# Minibinder design against a Gulosibacter alpha/beta hydrolase

Target, an alpha/beta hydrolase from Gulosibacter: MTTLHTISPTGLRGGPTLLLLHGFGANEQDLFGLISPLDVPPNWDILSIRAPLPVPQMTGAAWFPFDAKTKRGHISEELDALDDEAIAKSLELLLATLDEKLPKGKIVPIGFSQGAVMAAELMRARPERVPAAVLLSGFVLPTEKSSVESDQRLTELDCPVFFGWGEQDDSSISRAAFKLTEEWLRTHTRATIHRYPELGHEVSMEELRDVRGFLEGIHVR

Starting binder, 64 residues: MMTREEFIEKQYKLFKKHMNGEITLEEFEKAIKKVKEEYQKQNPNYVDVNGQYEAVMKRWKAEQ

In silico complex, binder last:
Amino acid sequence: MTTLHTISPTGLRGGPTLLLLHGFGANEQDLFGLISPLDVPPNWDILSIRAPLPVPQMTGAAWFPFDAKTKRGHISEELDALDDEAIAKSLELLLATLDEKLPKGKIVPIGFSQGAVMAAELMRARPERVPAAVLLSGFVLPTEKSSVESDQRLTELDCPVFFGWGEQDDSSISRAAFKLTEEWLRTHTRATIHRYPELGHEVSMEELRDVRGFLEGIHVR
Amino acid sequence: MMTREEFIEKQYKLFKKHMNGEITLEEFEKAIKKVKEEYQKQNPNYVDVNGQYEAVMKRWKAEQ
């Protein structure tokens, strides 16, 4: 049985679950600082999952390999450099982990960077389980690169999605990739999109207040 | 006041020391924690999600 390492500061009590998905080189505790500012209802559970690929130089993990030499500025080259097999494998492991830890109930994934890519893929794979998603400084795979065969059901459900990114983001994610993500989300989800003019590849308290407002508007049973 | 660029640069210098064997992984993690604490005090809007790790790794790989 191949599943990922998890921790739950609340324990798993059968409530709706806020699922934390960390970024490159981080770990399963990395997004704990988001919990208090988000102020989710007390009956929600919190679950955090460690990505499968070790990054031993930083004591953390990754969902898919990082390629620092990819030329940015041409979206086709950026897409060609994606390790879609690694992303598909990580999704497979994520889904197996959720089947074990959360066999029933609603899941609200919140992810940063690579974790946001995984949150989007989870939403696409299990749209009936995901009443809302929060994507921070990440991107969505184009249809041809995703292992999920169809986005028809996701589109029918009109899933609320928060997408935030910084206009000063200097990561491997290009401005074109962020803009294509905005476009994809507008056509497949009920997107709430925020661009933060002073933000880099990071999260701010301003953004977390916007996420809190978004989550307060979501009905989860 | 420490800028985001200075924050990344301080972390990159510590990362290089670790990769060159000058400090252990444990020493590296402890030193990074202090840099983050200093940055947080000067930047109250900052939320620690380690977004700078991609920039640090990018610089390291480019110099190899």

All structures and binding outcomes described here were predicted by computation, and none was measured in an assay.

Candidate 1. Two swaps were made in the starting binder, Arg4→Trp and Asn50→Met. Arg4, in the first helix, had formed a salt bridge with target Glu202 and a hydrogen bond to the backbone of target His201. Asn50, in the loop before the third helix, had hydrogen-bonded to target Asp30. The candidate was predicted to bind much more weakly. Trp4 still lay against target Glu202, and Met50 against target Ala26 and Asp30, but the polar bonds were gone. Placing greasy side chains beside two acids probably cost binding, though neither swap was tested alone.

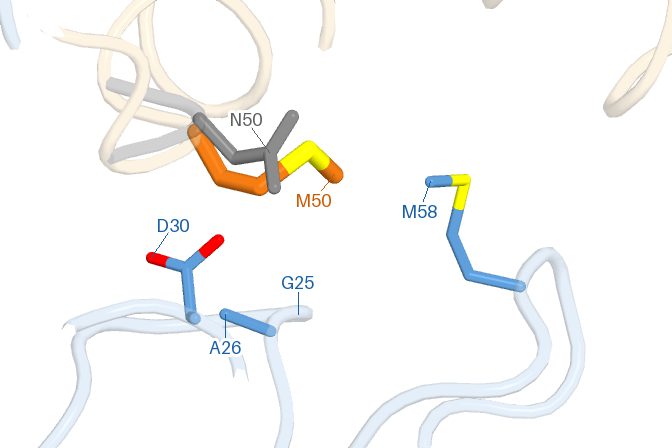
Binder Asn50→Met near target Gly25, Ala26, Asp30 and Met58, with the old side chain in gray, the new one in orange and target residues in blue. Throughout, dashed lines are the polar contacts of just the one model drawn; the discussion ignores those that don't recur across predictions.

Candidate 2. Val49→Tyr changed a loop residue that had nestled among target Leu31, Phe112 and Val203. The swap was predicted to be severely damaging. Tyr49 gained hydrogen bonds to the target backbone from His201 to Val203 but lost touch with target Leu31. The site seems sized for a small hydrophobic group, and the extra bonds evidently did not make up for a poorer fit.

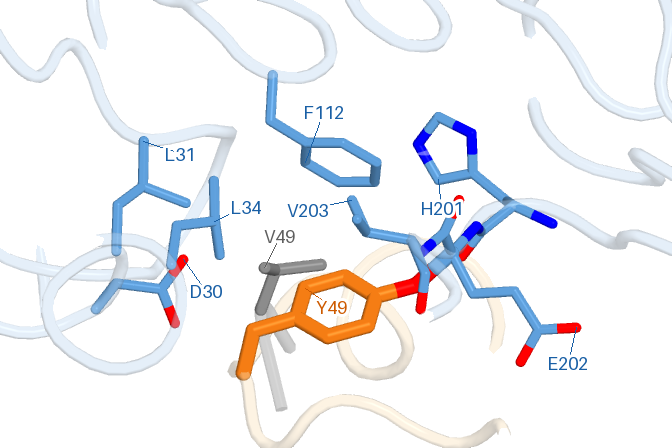
Binder Val49→Tyr among target Leu31, Phe112, His201, Glu202 and Val203.

Candidate 3. Asn45→Leu was combined with Val49→Arg. Loop residue Asn45 had hydrogen-bonded to the backbone of target Met205 and Glu206, while Val49 had occupied the hydrophobic site just described. Binding was predicted to be far weaker. The model could not place the binder reliably, so no new contacts could be read. A long, charged side chain in a hydrophobic site is a plausible cause, but the swap at position 45 may have contributed.

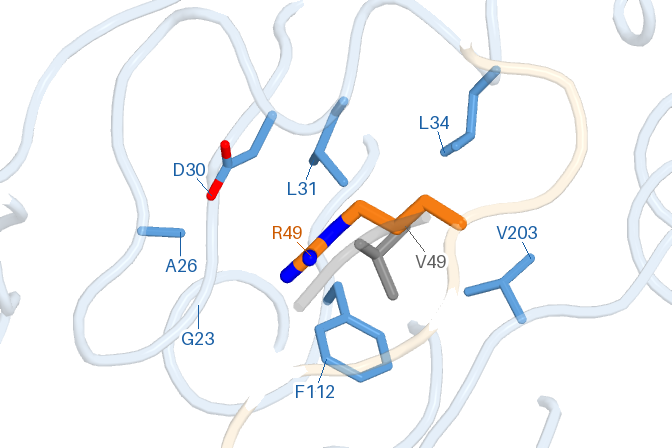
Binder Val49→Arg with target Asp30, Leu31, Leu34, Phe112 and Val203.

Candidate 4. In the first helix, Phe15→Val replaced a ring that had rested on target Gln57 and Met58. This was predicted to be harmful. Val15 only grazed target Met58, and farther away binder Asn50 lost a hydrogen bond to target Asp30. Valine was probably too short to cover this target loop.

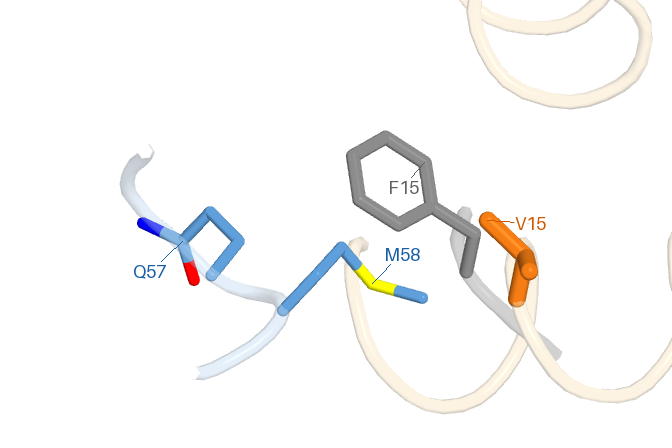
Binder Phe15→Val beside target Gln57 and Met58.

Candidate 5. His18→Ile was paired with Glu54→Asn. His18, in the first helix, had only brushed target Gln57. Glu54, in the third, had lain against target Phe66 and hydrogen-bonded to target Ser172. Together the swaps were predicted to be neutral. Ile18 settled against target Gln57, while Asn54 kept both of its predecessor's partners and added target Ser171 and a bond to the Ser172 backbone. A negative charge at binder position 54 therefore appeared dispensable.

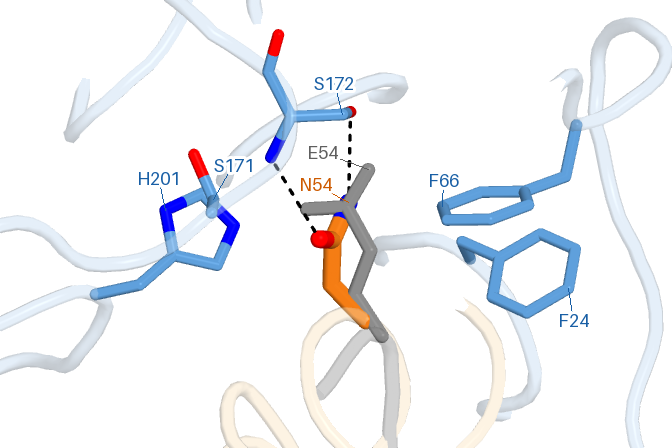
Binder Glu54→Asn with target Phe66, Ser171, Ser172 and His201.

Candidate 6. Met57→Phe altered a third-helix residue that had touched target Phe24, Gln57, Met58 and Phe66. The model predicted the swap to be tolerated, with no real gain. The new ring contacted only target Phe24 and Phe66. Packing against these two aromatics may have offset the contacts it gave up.

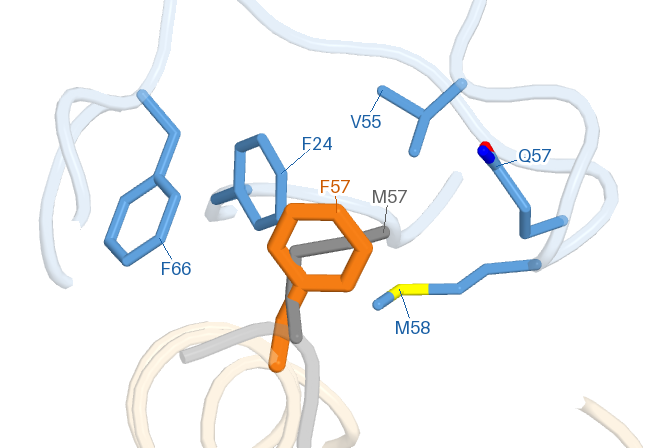
Binder Met57→Phe among target Phe24, Gln57, Met58 and Phe66.

Candidate 7. Two neighbours in the third helix changed, Tyr53→Met and Glu54→Lys. Tyr53 had covered target Gly25 and Met58, and Glu54 had engaged target Phe66 and Ser172. Predicted binding stayed about the same. Met53 retained only target Met58, while Lys54 lay along target Phe24 and Phe66 and still hydrogen-bonded to Ser172. Keeping that bond may explain why the charge reversal was accommodated.

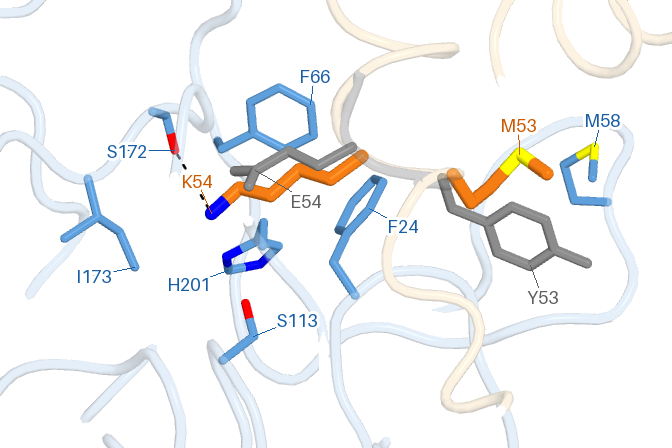
Binder Tyr53→Met and Glu54→Lys with target Phe24, Met58, Phe66 and Ser172.

Candidate 8. Near the end of the third helix, Lys61→Leu replaced a residue that had hydrogen-bonded to the backbone of target Phe66 and leaned on target Ala68. This candidate was predicted to bind more tightly and became the current lead, displacing the starting binder. Leu61 made only glancing contact with target Ala68. Elsewhere, binder His18 gained a bond to the backbone of target Gln57, and binder Arg4 lost its bond to target His201. These contacts do not readily explain the gain, although leucine favors helices and may suit the nonpolar surroundings.

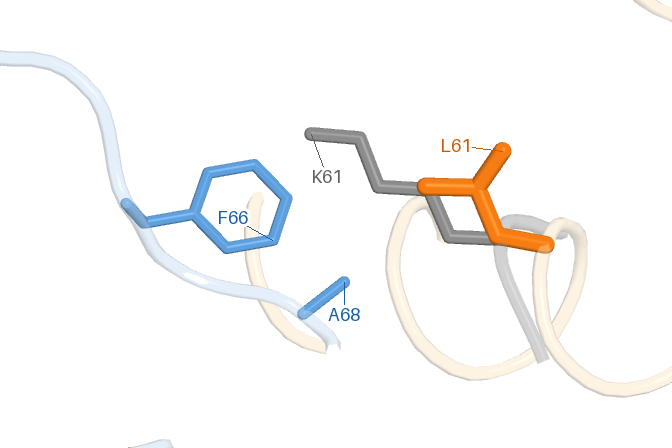
Binder Lys61→Leu beside target Phe66 and Ala68.

Candidate 9. Gly51→Thr added a side chain early in the third helix, where glycine had made slight contact with target Phe112 and His201. Compared with the current lead, the result was predicted to be strongly deleterious. Thr51 pressed against target Phe112, His201 and Glu202 and hydrogen-bonded to the His201 backbone. Despite these additions, the likeliest reading is that the binder passes too close to the target here for a branched side chain, or needs glycine's backbone flexibility.

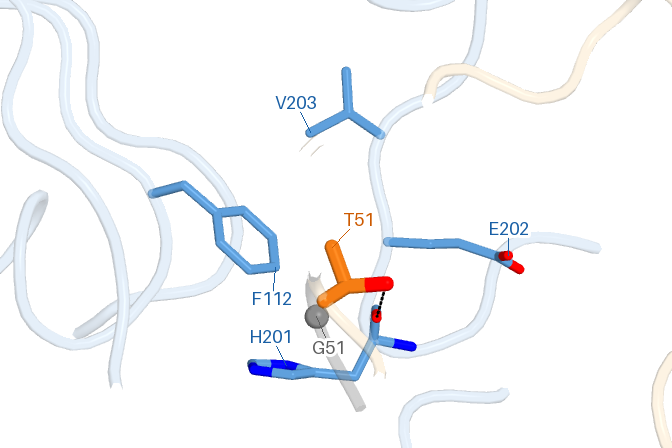
Binder Gly51→Thr with target Phe112, His201, Glu202 and Val203.

Candidate 10. Gln11→Ala was made together with Asn45→Glu. Gln11, in the first helix, had no consistent target partner, whereas Asn45 had bonded to the backbone of target Met205 and Glu206. The pair was predicted to be harmless but brought no advantage. Ala11 stayed out of the interface. Glu45 kept hydrogen bonds to both target residues and added a salt bridge to target Arg209, which may have been too exposed to water to be worth much.

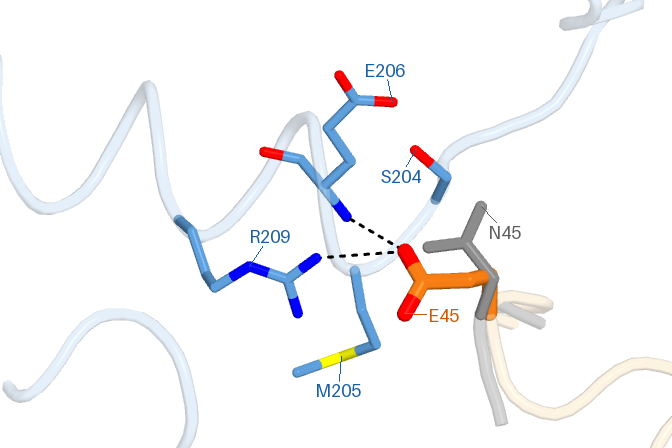
Binder Asn45→Glu near target Ser204, Met205, Glu206 and Arg209.

Candidate 11. The loop received Val47→Ile and Asn50→His. Val47 had sat against target Val203, Ser204, Met205 and Leu208, and Asn50 had bonded to target Asp30 through both backbone and side chain. Weaker binding was predicted. Ile47 kept the same neighbours and made a backbone hydrogen bond with target Val203. His50 held on to target Asp30 and reached Ala26, but lost its backbone bond. Either larger side chain could have nudged the loop out of position.

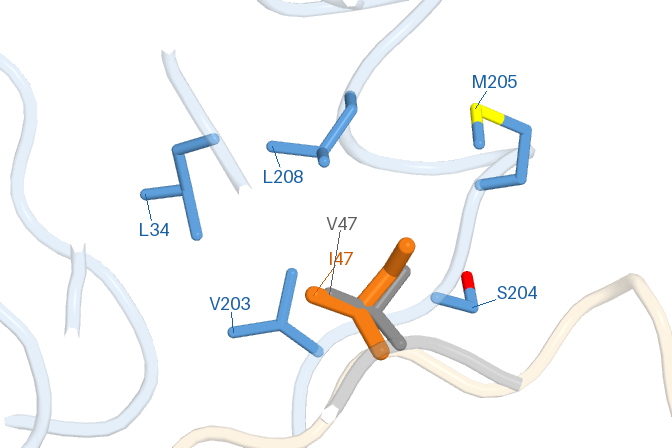
Binder Val47→Ile against target Val203, Ser204, Met205 and Leu208.

Candidate 12. Met19→Phe was paired with Ala55→Val. Met19, in the first helix, had touched target Gln57, and Ala55, in the third, had no lasting target contact. The combination was predicted to be advantageous, and it became the current lead, with Leu61 retained. Phe19 spread over target Gln57 and Met58 and bonded to Gln57 through its backbone, while Val55 reached target Asp170. Binder Arg4 also gained a salt bridge to that aspartate. Both swaps plausibly filled spare room, and their shares of the gain could not be separated.

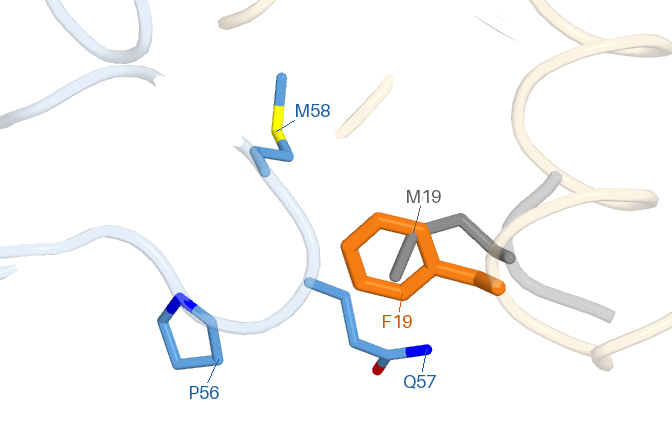
Binder Met19→Phe beside target Pro56, Gln57 and Met58.

Candidate 13. Met57→Ile changed a residue that, in the current lead, spanned target Phe24 and Phe66. The swap was predicted to be very harmful. Ile57 kept target Phe24 but lost Phe66. Since phenylalanine had reached both rings and been tolerated, this position probably needs reach as well as hydrophobicity, which the shorter, β-branched isoleucine lacked.

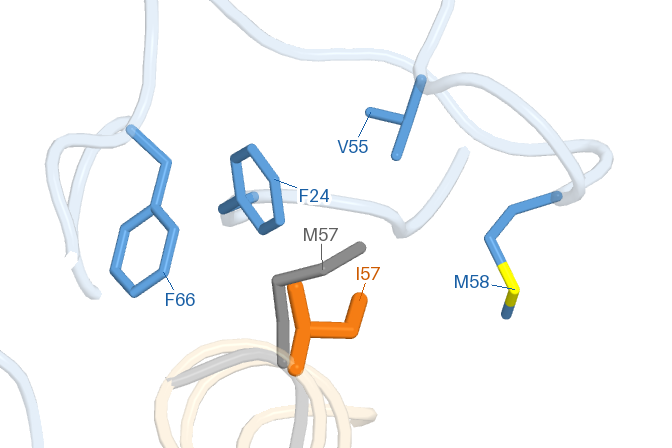
Binder Met57→Ile with target Phe24, Val55, Met58 and Phe66.

Candidate 14. Asp48→Thr altered a loop residue that had only skimmed target Asp30. The candidate was predicted to bind more weakly. Thr48 made the same marginal contact, so the interface offered no clear explanation. Aspartate often helps to shape a turn or the start of a helix, and it may have done so here.

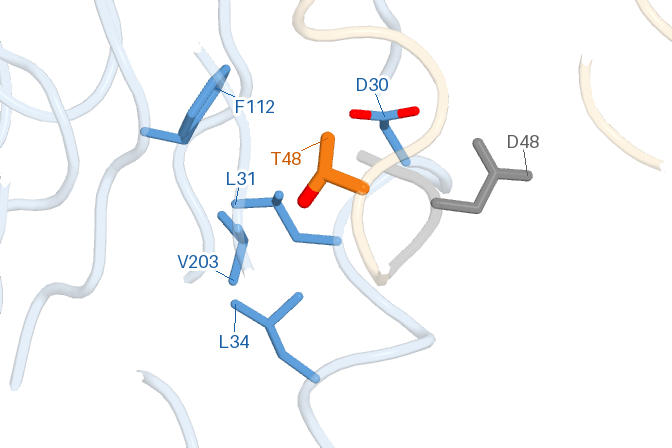
Binder Asp48→Thr near target Asp30, Leu31 and Leu34.

Candidate 15. Leu25→Ile was combined with Glu54→Asp. Leu25, in the second helix, had rested on target Thr59. In the current lead, Glu54 had touched target Phe66 and Ser171 and hydrogen-bonded to target Ser113, Ser172 and His201. These swaps were predicted to be beneficial, and both joined the earlier ones in the current lead. Ile25 stayed on target Thr59. Asp54 gave up the bonds to target Ser113 and His201 but bonded to both the side chain and backbone of Ser172, and binder Val55 now reached target Ser171. The shorter acid may have let the helix sit more snugly. However, asparagine had made similar contacts in candidate 5 without a net gain, and Ile25 may share the credit.

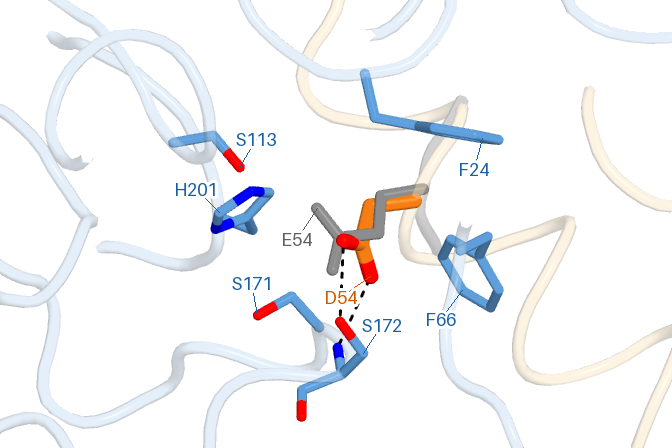
Binder Glu54→Asp with target Phe66, Ser113, Ser171, Ser172 and His201.

Candidate 16. Val49→Arg was tried with Leu61→Arg. Val49 had remained among target Leu31, Phe112 and Val203, and Leu61 by now lay against target Phe66 and Ala68. The prediction was for much weaker binding. Both arginines kept those neighbours, and Arg49 also touched target Glu202 without forming a salt bridge. Burying a bulky, uncompensated charge at position 49 would fit the earlier losses there, though restoring a positive charge at position 61 may also have hurt.

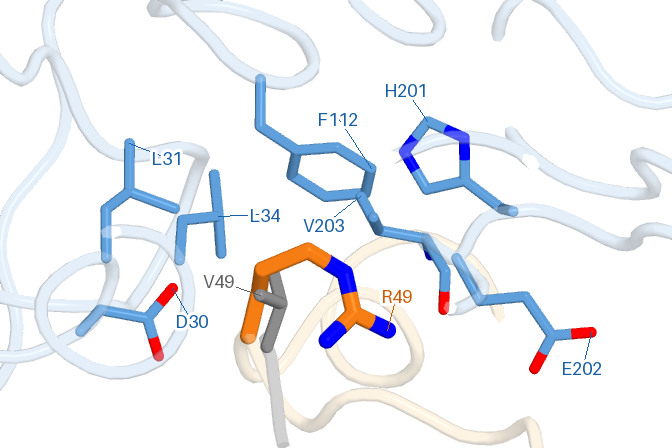
Binder Val49→Arg among target Leu31, Phe112, Glu202 and Val203.

Candidate 17. Lys58→Arg changed a third-helix residue that had touched target Phe66, bonded to the backbone of target Ser171 and sat near the like charge of target Arg72. The swap was predicted to be neutral. Arg58 lay against target Phe66, Ala68, Ser171 and Ser172, but lost the hydrogen bond and came close to target Lys71. The broader contact probably balanced the lost bond, with one positive neighbour exchanged for another.

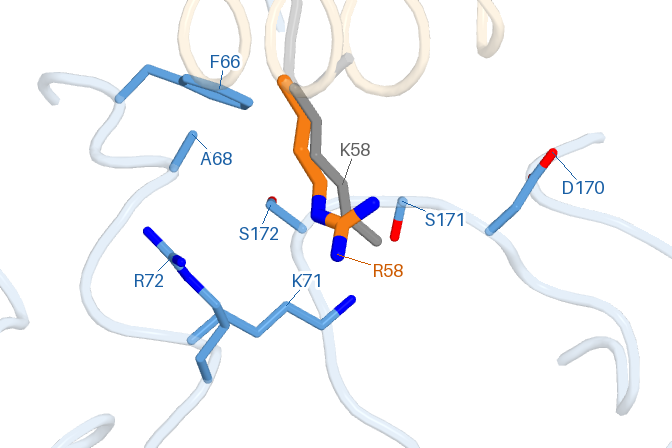
Binder Lys58→Arg with target Phe66, Ala68, Lys71, Arg72, Ser171 and Ser172.

The best design overall was candidate 15, carrying Met19→Phe, Leu25→Ile, Glu54→Asp, Ala55→Val and Lys61→Leu. It was predicted to bind much more tightly than the starting binder, and its interface was modelled with confidence.

Final binder: MMTREEFIEKQYKLFKKHFNGEITIEEFEKAIKKVKEEYQKQNPNYVDVNGQYDVVMKRWLAEQ

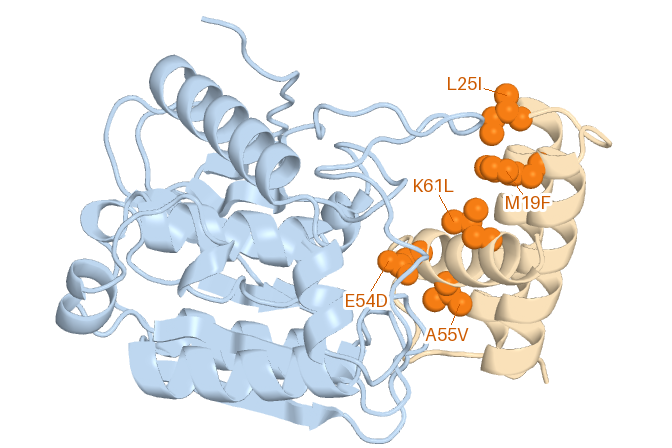
The whole final complex, with the target in pale blue, the binder in pale orange and the side chains that differ from the start as orange spheres.

The predictions favored a binder with compact side chains in and just after its loop. Val47 lay along target Val203 to Leu208, Val49 filled the site formed by target Leu31, Phe112 and Val203, and Asn50 bonded to target Asp30. Binder Asp48 and Gly51 were best left alone despite their slight contacts. At binder position 45, asparagine and glutamate both bonded to the backbone of target Met205 and Glu206.

Away from that loop, the predictions favored substantial hydrophobic side chains. Binder Phe15 and Phe19 covered the target's Gln57–Met58 loop, methionine or phenylalanine at position 57 spanned target Phe24 and Phe66, and leucine outperformed lysine at position 61. Binder position 54 accepted several polar side chains, all bonding to target Ser172, and the best design had aspartate there, next to Val55. That design also kept binder Arg4 paired with target Asp170 and Glu202.

The changes to avoid, according to the predictions, were bulk or charge at binder position 49, a branched side chain at 51, and shorter branched residues at 15 or 57. Larger residues at position 50 also fared poorly, though only in combination with other swaps. Extra hydrogen bonds did not rescue predicted binding where a side chain seemed too large for its site.